The target is an archaeal C-glycoside deglycosidase beta subunit domain-containing protein.

Target sequence: MVKVPSFLLKKLYVKGSLKNTEDGFSFQIKNVLADATINEPMKVFVDGKEIDPANITLTVDSETIAVADVSSAKPFPFKVKMQITISVKGEPLSPGPHKIKIITSTKEYGVVTFEVSDKI

Starting nanobody, numbered sequentially along the chain: QVQLVESGGGVVQPGRSLRLSCAASGFTLSSYPLGWYRQAPGKQRELVASIGGLDGYTNYADSVKGRFTISRDNSKNTMYLQMNSLKPEDTAVYYCATYITSKSNIEQYWGQGTQVTVSS

This is the structural model for those sequences.
Amino acid sequence: MVKVPSFLLKKLYVKGSLKNTEDGFSFQIKNVLADATINEPMKVFVDGKEIDPANITLTVDSETIAVADVSSAKPFPFKVKMQITISVKGEPLSPGPHKIKIITSTKEYGVVTFEVSDKI
Amino acid sequence: QVQLVESGGGVVQPGRSLRLSCAASGFTLSSYPLGWYRQAPGKQRELVASIGGLDGYTNYADSVKGRFTISRDNSKNTMYLQMNSLKPEDTAVYYCATYITSKSNIEQYWGQGTQVTVSS
């Protein structure tokens, strides 16, 4: 199993996609690497603080799922060229830079982690 | 067949410079992300610098930032690491690596390494 380095995983983040929404904020990832199967709820950290998975949803095209519903029994396929909007319910982010860390488990590559910076 | 060959290592005094080369064959170097790693005796291999494929985005380890510069020459299918203000802590075997992705897989390829020794 190849250990995928964080500098490669950072390519998944859609630069400039961080924005406030009516009930929180959102950002986007796009699979530009290889097909993967997400088999656990992803963890999202903003400025070092973990976001409650109950407040995170994933949207692909027009379909939305709760991140907490992803499991090995109900995996989420993340295929090459898919773009996911990750939406967080909560306080809007202050203007300026923020750090976003994502930890997720994949069937093919195990646990993968990366951190990026983007701004509001 | 994918192949990476490092060169340019040697023994130098502290404060001096070296330029490492990584010649690639069997793939177009500019299409894939590339990294320079190093491994000091008794330590794990660590990422030193990376350059993205098409986007050309560079990253550096904190210990080398401002002293090392990664670059590439696409006409020669070769990546470089310019190492300035060398310190004894930079003593290691230096490896180049690439990550070649397809829909179904991420393949990692390594060179054989080149020794850099910084000593007075």
């Amino acid at each position: 199993m190849v250990k995928v380095p964080s500098f490669l995983l950072k390519k998944l983040y859609v630069k400039g996609s961080l924005k406030n929404t009516e009930d929180g904020f959102s950002f986007q990832i796009k699979n530009v690497l290889a097909d993967a199967t997400i088999n656990e709820p992803m963890k999202v950290f903003v400025d070092g603080k973990e976001i409650d998975p109950a407040n995170i949803t994933l949207t692909v095209d027009s379909e939305t799922i709760a991140v907490a519903d992803v499991s090995s029994a109900k995996p989420f396929p993340f295929k090459v060229k898919m773009q996911i909007t990750i939406s967080v319910k909560g306080e809007p982010l202050s203007p300026g830079p923020h750090k976003i860390k994502i930890i997720t488990s994949t069937k093919e590559y195990g646990v993968v982690t990366f951190e990026v910076s983007d701004k509001i | 067949q994918v192949q990476l060959v490092e060169s340019g290592g040697g023994v130098v005094q502290p404060g001096r410079s070296l330029r490492l080369s990584c010649a690639a064959s069997g793939f177009t170097l500019s299409s894939y992300p590339l990294g320079w790693y190093r491994q000091a005796p008794g330590k794990q291999r660590e990422l030193v610098a990376s350059i993205g494929g098409l986007d050309g985005y560079t990253n550096y380890a904190d210990s080398v930032k401002g002293r090392f510069t990664i670059s590439r020459d696409n006409s020669k299918n070769t990546m470089y690491l310019q190492m300035n203000s060398l310190k004894p802590e930079d003593t290691a075997v230096y490896y180049c690596a690439t990550y070649i992705t397809s829909k179904s897989n991420i393949e990692q390829y390594w060179g054989q390494g080149t020794q850099v020794t910084v000593s007075s």

Every structure here, and every gain, loss or tie in binding, is computed rather than measured.

## Candidate 1: position 33

We begin in the binder's CDR1, changing proline 33 to phenylalanine, and predicted binding is far weaker. The proline rests against the target's Leu8, whereas the mutant cannot be placed on the target with confidence. Perhaps the site has no room for a large ring. The starting design remains our reference, the best design so far.

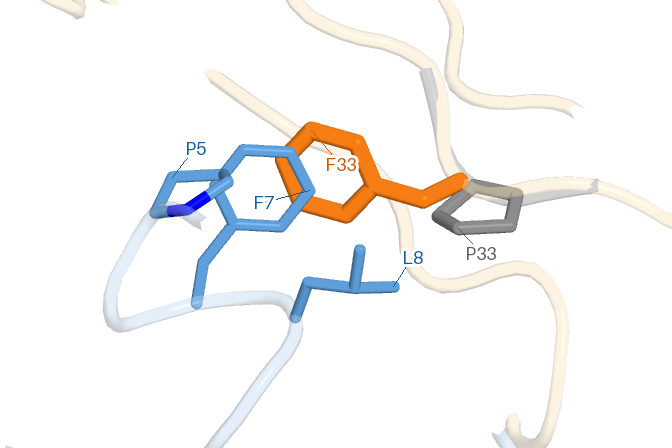
Proline 33 (gray) to phenylalanine (orange), overlaid on the reference pose, with target Pro5, Phe7 and Leu8 in blue. In every panel, a dashed line is a polar contact in that particular model; the discussion ignores those that don't recur across predictions.

## Candidate 2: positions 52 and 101

Now take two mutations together, glycine 52 to methionine in CDR2 and threonine 101 to tyrosine in CDR3. Predicted binding becomes much stronger. Gly52 has no consistent partner, but methionine reaches the target's Phe7 and Lys11. Tyrosine keeps the threonine's contact with target Leu33 and adds Leu8.

Both larger side chains plausibly bury more of the target's helix, though this comparison cannot divide the credit. We carry both forward as the new reference.

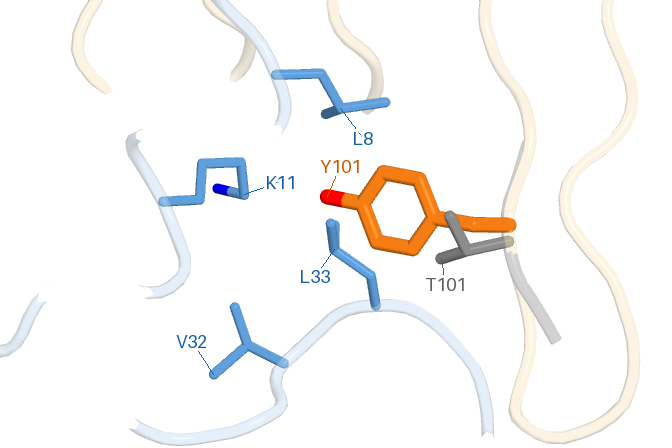
Threonine 101 to tyrosine, with target Leu8, Lys11, Val32 and Leu33.

## Candidate 3: position 106

Changing isoleucine 106 to arginine, in CDR3, makes predicted binding far weaker. The isoleucine nestles among the target's Val4, Ala34 and Tyr109, with a backbone hydrogen bond to that tyrosine. Arginine yields no reliable pose, and a long, charged side chain is probably a poor match for this hydrophobic patch. We keep isoleucine.

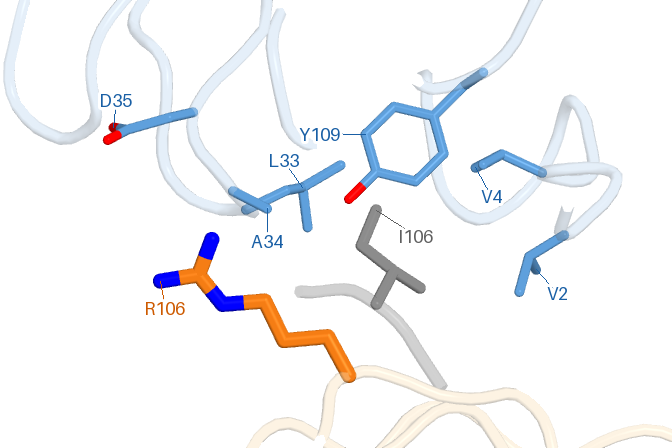
Isoleucine 106 to arginine, overlaid on the reference pose near target Val4, Ala34 and Tyr109.

## Candidate 4: position 54

Back in CDR2, we change leucine 54 to aspartate, and predicted binding is stronger. The leucine makes no lasting contact, while aspartate forms a salt bridge with the target's Lys11. The likely gain is that an idle hydrophobic side chain gives way to one that complements a nearby charge. Asp54 joins the reference.

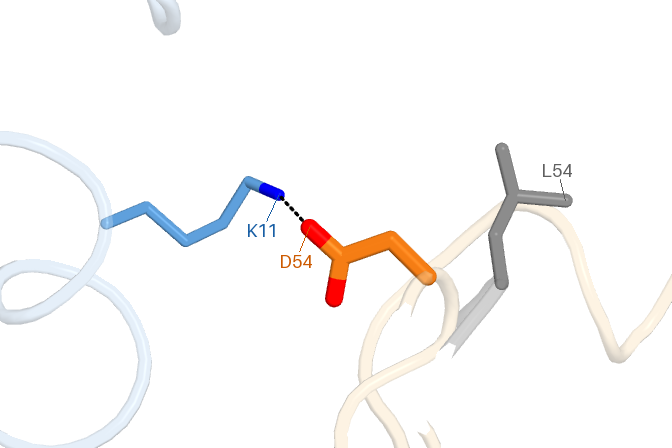
Leucine 54 to aspartate, beside target Lys11.

## Candidate 5: position 102

With serine 102 to arginine, in CDR3, we get stronger predicted binding. Either residue only grazes the target's Leu33 and Ala34, so the local contacts don't explain the gain. Elsewhere, the binder's Gln108 picks up a contact with target Val2, one also seen in the starting design. We carry Arg102 forward.

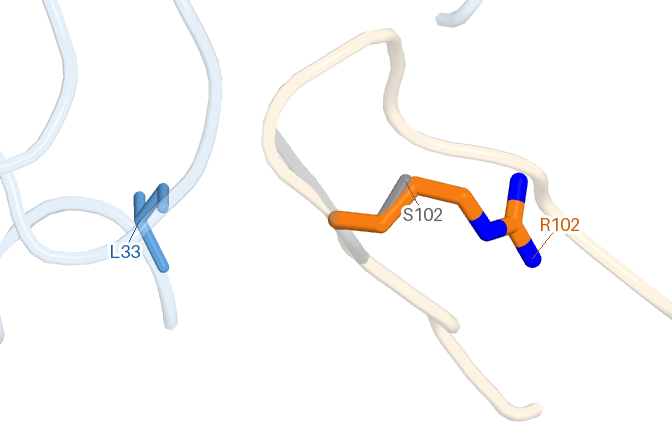
Serine 102 to arginine, near target Leu33.

## Candidate 6: position 33

Next comes proline 33 to leucine, for which predicted binding is much weaker. Leucine still touches the target's Leu8, but the binder shifts, and its Tyr99 loses contact with target Phe7. Notice that a mutation can keep its own partner while disturbing another residue's. The compact, rigid proline may help seat the binder, and it stays.

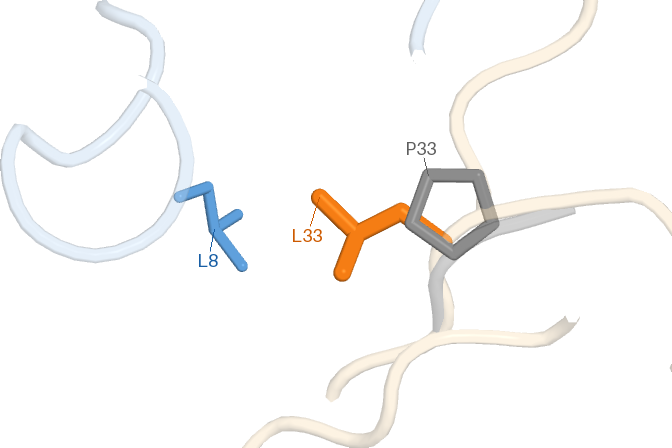
Proline 33 to leucine beside target Leu8, with the reference binder overlaid on the new pose.

## Candidate 7: positions 54 and 102

Here we pair aspartate 54 to threonine with arginine 102 to serine. Predicted binding is weaker. The neutral threonine loses the salt bridge to target Lys11, while serine, like arginine, just brushes target Leu33 and Ala34. Each mutation removes a residue that helped when introduced alone, so both may contribute. The reference holds.

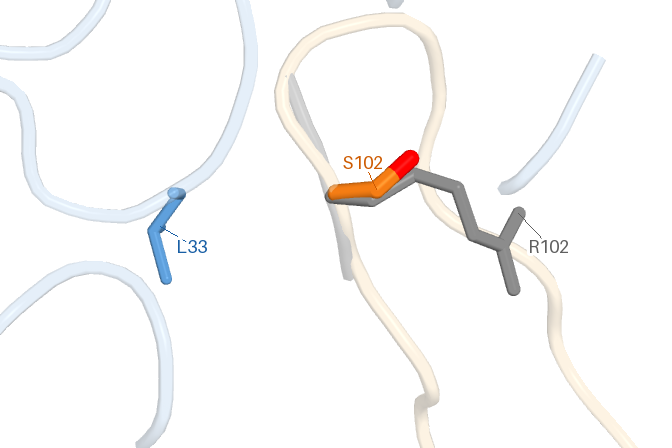
Arginine 102 to serine, near target Leu33.

## Candidate 8: position 102

What about reversing the charge, arginine 102 to glutamate? Predicted binding is far weaker, although the glancing contacts with target Leu33 and Ala34 are unchanged. Longer-range electrostatics could be responsible, since the target's Asp35 directly follows those residues and might repel a negative charge. That is only an inference, as no such contact appears. Arginine stays.

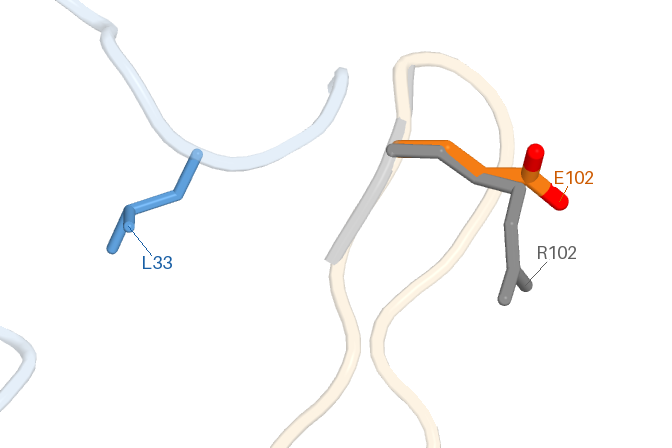
Arginine 102 to glutamate, with target Leu33.

## Candidate 9: positions 50 and 108

This candidate combines serine 50 to valine in CDR2 with glutamine 108 to tyrosine in CDR3, and its predicted binding is much weaker. In the reference, Ser50 lies against target Phe7 and Gln108 against target Val2. The double mutant has no dependable pose. Either bulkier residue might crowd its site, but we cannot tell which, and we keep neither.

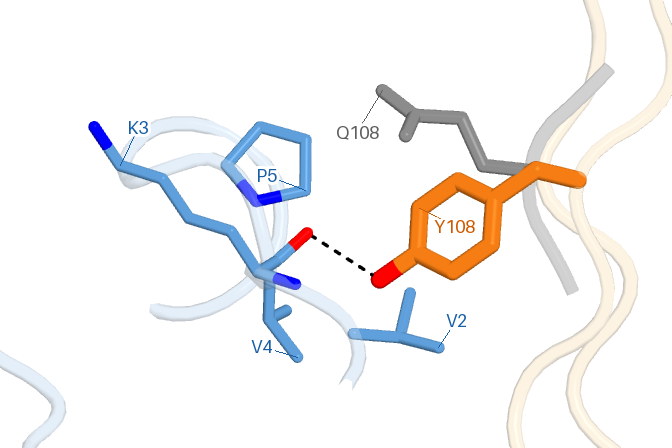
Glutamine 108 to tyrosine, with target Val2, Lys3, Val4 and Pro5.

## Candidate 10: position 106

We change isoleucine 106 to phenylalanine, and predicted binding comes out far weaker. The ring keeps target Val4 and Tyr109 and reaches Val2 and Leu8, but the Ala34 contact and the backbone hydrogen bond to Tyr109 disappear. Meanwhile, the binder's Tyr101 loses Leu8 and its Gln108 loses Val2.

The ring seems to take its new partners from its neighbours. Being hydrophobic is apparently not enough here, because shape matters too. Ile106 remains.

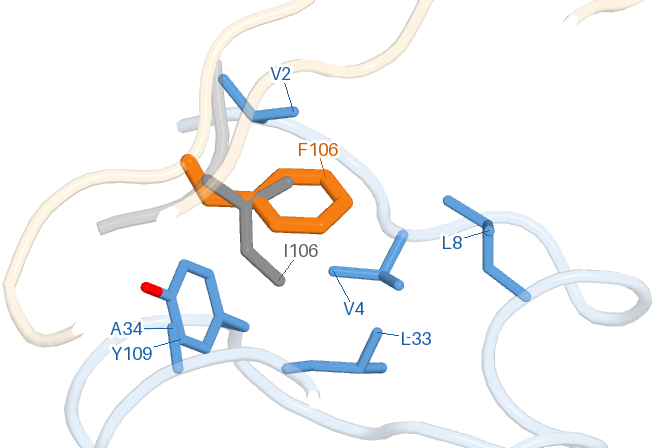
Isoleucine 106 to phenylalanine, among target Val2, Val4, Leu8, Ala34 and Tyr109.

## Candidate 11: positions 33 and 99

Putting proline 33 to phenylalanine together with tyrosine 99 to isoleucine gives much weaker predicted binding. In the reference, Pro33 meets target Leu8, and Tyr99, in CDR3, spans target Pro5, Phe7 and Leu8. The mutant's placement is too uncertain to read contacts from. Since Phe33 is already damaging alone, we learn little about Ile99, and we drop both.

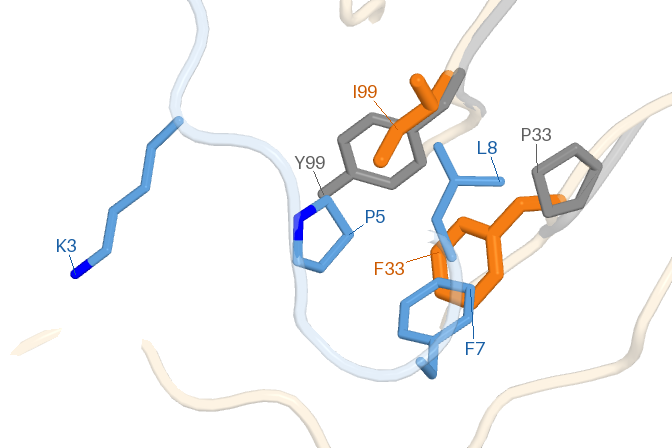
Tyrosine 99 to isoleucine and proline 33 to phenylalanine, overlaid on the reference pose with target Lys3, Pro5, Phe7 and Leu8.

## Candidate 12: position 99

Now consider tyrosine 99 to valine on its own. Predicted binding is far weaker. Valine still meets target Pro5 and Leu8 but no longer reaches Phe7, and the binder's Gln108 loses target Val2. The aromatic ring probably supplies the breadth to cover Pro5, Phe7 and Leu8 at once, so we retain it.

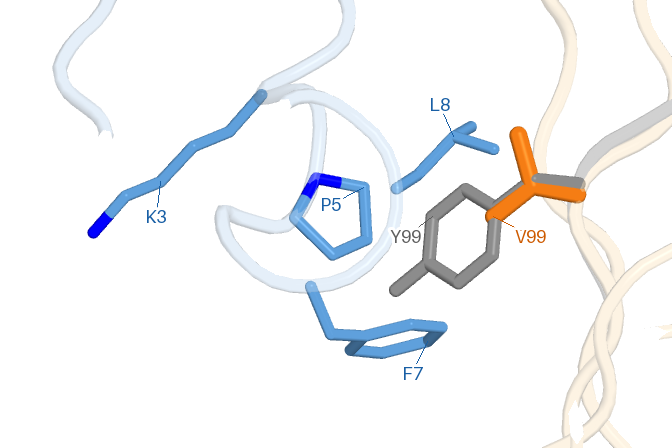
Tyrosine 99 to valine, with target Lys3, Pro5, Phe7 and Leu8.

## Candidate 13: position 101

When we change tyrosine 101 to alanine, predicted binding becomes much weaker. Alanine touches target Leu33 but misses Leu8, just as the original threonine does. Met52 is still present, so we now see that Tyr101 matters in its own right, probably by bridging the two leucines. The reference is unchanged.

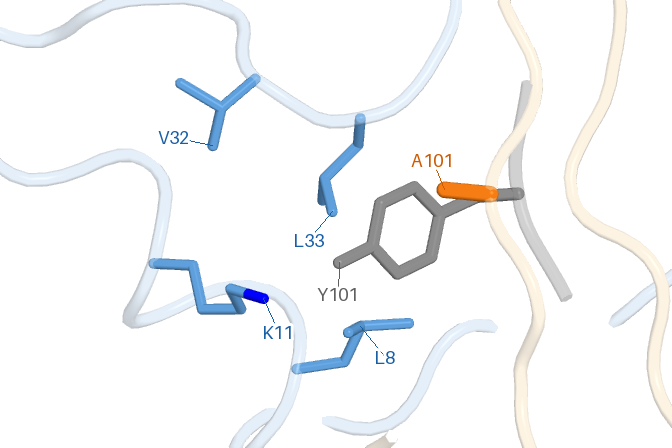
Tyrosine 101 to alanine, with target Leu8, Lys11, Val32 and Leu33.

## Candidate 14: positions 33 and 101

The next pair is proline 33 to valine and tyrosine 101 to phenylalanine. The result is far weaker predicted binding. Valine keeps target Leu8 and adds Phe7, and phenylalanine keeps both target leucines. However, the binder's Tyr99 loses Phe7, and its Lys103 loses target Val80.

The loss at Tyr99 echoes what happens with leucine at position 33, which casts suspicion on the valine. Still, we cannot rule out a role for the missing hydroxyl at 101. Neither mutation is kept.

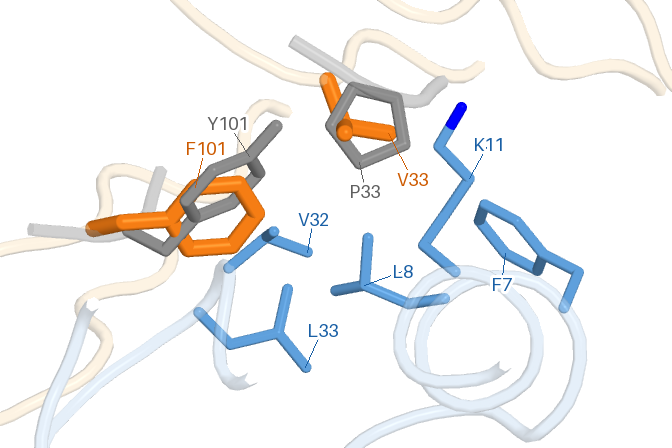
Tyrosine 101 to phenylalanine and proline 33 to valine, with target Phe7, Leu8, Lys11, Val32 and Leu33.

## Candidate 15: position 102

Changing arginine 102 to lysine leaves predicted binding about the same. Both skim the target's Leu33 and Ala34. With serine doing worse than arginine, and glutamate much worse, the series suggests that positive charge matters here more than exact shape. Arg102 stays in the reference.

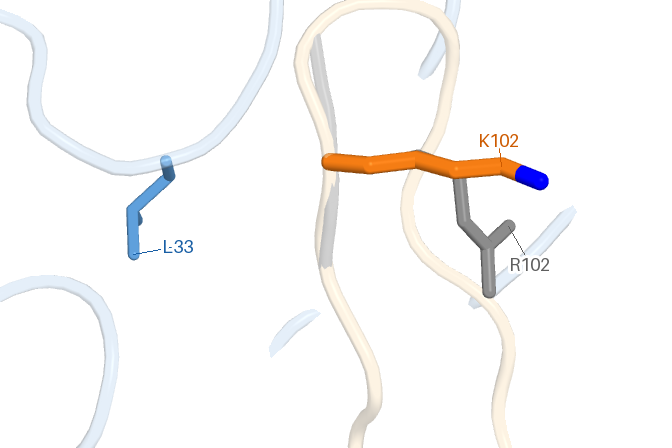
Arginine 102 to lysine, near target Leu33.

## Candidate 16: position 101

For tyrosine 101 to glutamate, predicted binding is much weaker. Tyrosine lies across target Leu8 and Leu33, whereas the glutamate variant finds no convincing pose. As with threonine and alanine, the broad ring is missing, and a charge between two leucines probably adds a further cost. We keep the tyrosine.

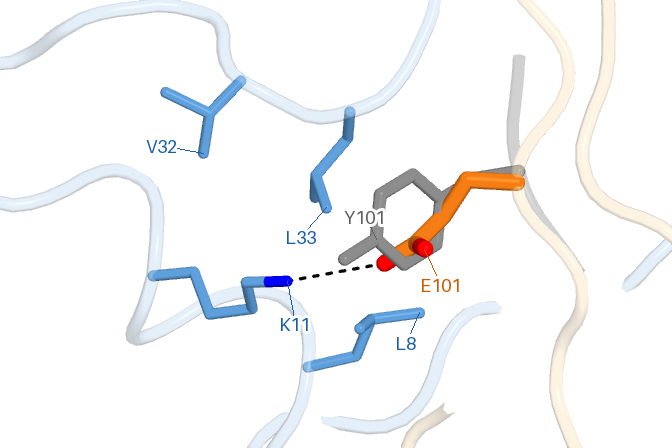
Tyrosine 101 to glutamate, with target Leu8, Lys11, Val32 and Leu33.

## What this target wants

The best design overall is candidate 5, with far stronger predicted binding than the start and a confidently modelled interface. It carries glycine 52 to methionine, leucine 54 to aspartate, threonine 101 to tyrosine and serine 102 to arginine.

Its sequence: QVQLVESGGGVVQPGRSLRLSCAASGFTLSSYPLGWYRQAPGKQRELVASIMGDDGYTNYADSVKGRFTISRDNSKNTMYLQMNSLKPEDTAVYYCATYIYRKSNIEQYWGQGTQVTVSS

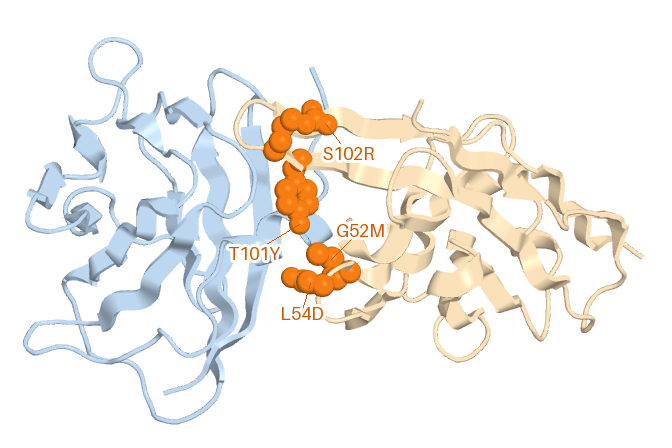
The whole complex, with the target pale blue, the binder pale orange and the side chains that differ from the start as orange spheres.

The predictions favor close-fitting cover over the target's Phe7, Leu8 and Leu33. On the binder, that means tyrosines at 99 and 101 and a compact proline at 33, with Leu47, Ser50 and Met52 gathered around Phe7, although none of those three is tested alone. Ile106 suits the patch formed by target Val4, Ala34 and Tyr109, while Gln108 meets target Val2.

Around that core, they favor well-placed charges: aspartate at 54 facing target Lys11, and arginine or lysine at 102. The binder's Lys103, never varied, adds a salt bridge and a backbone hydrogen bond with target Asp35.

They disfavor larger side chains at 33, small ones at 99 or 101, glutamate at 101 or 102, arginine or phenylalanine at 106, and added bulk at 50 and 108 together. In these models, a new contact is worth little if it costs a neighbouring residue its own.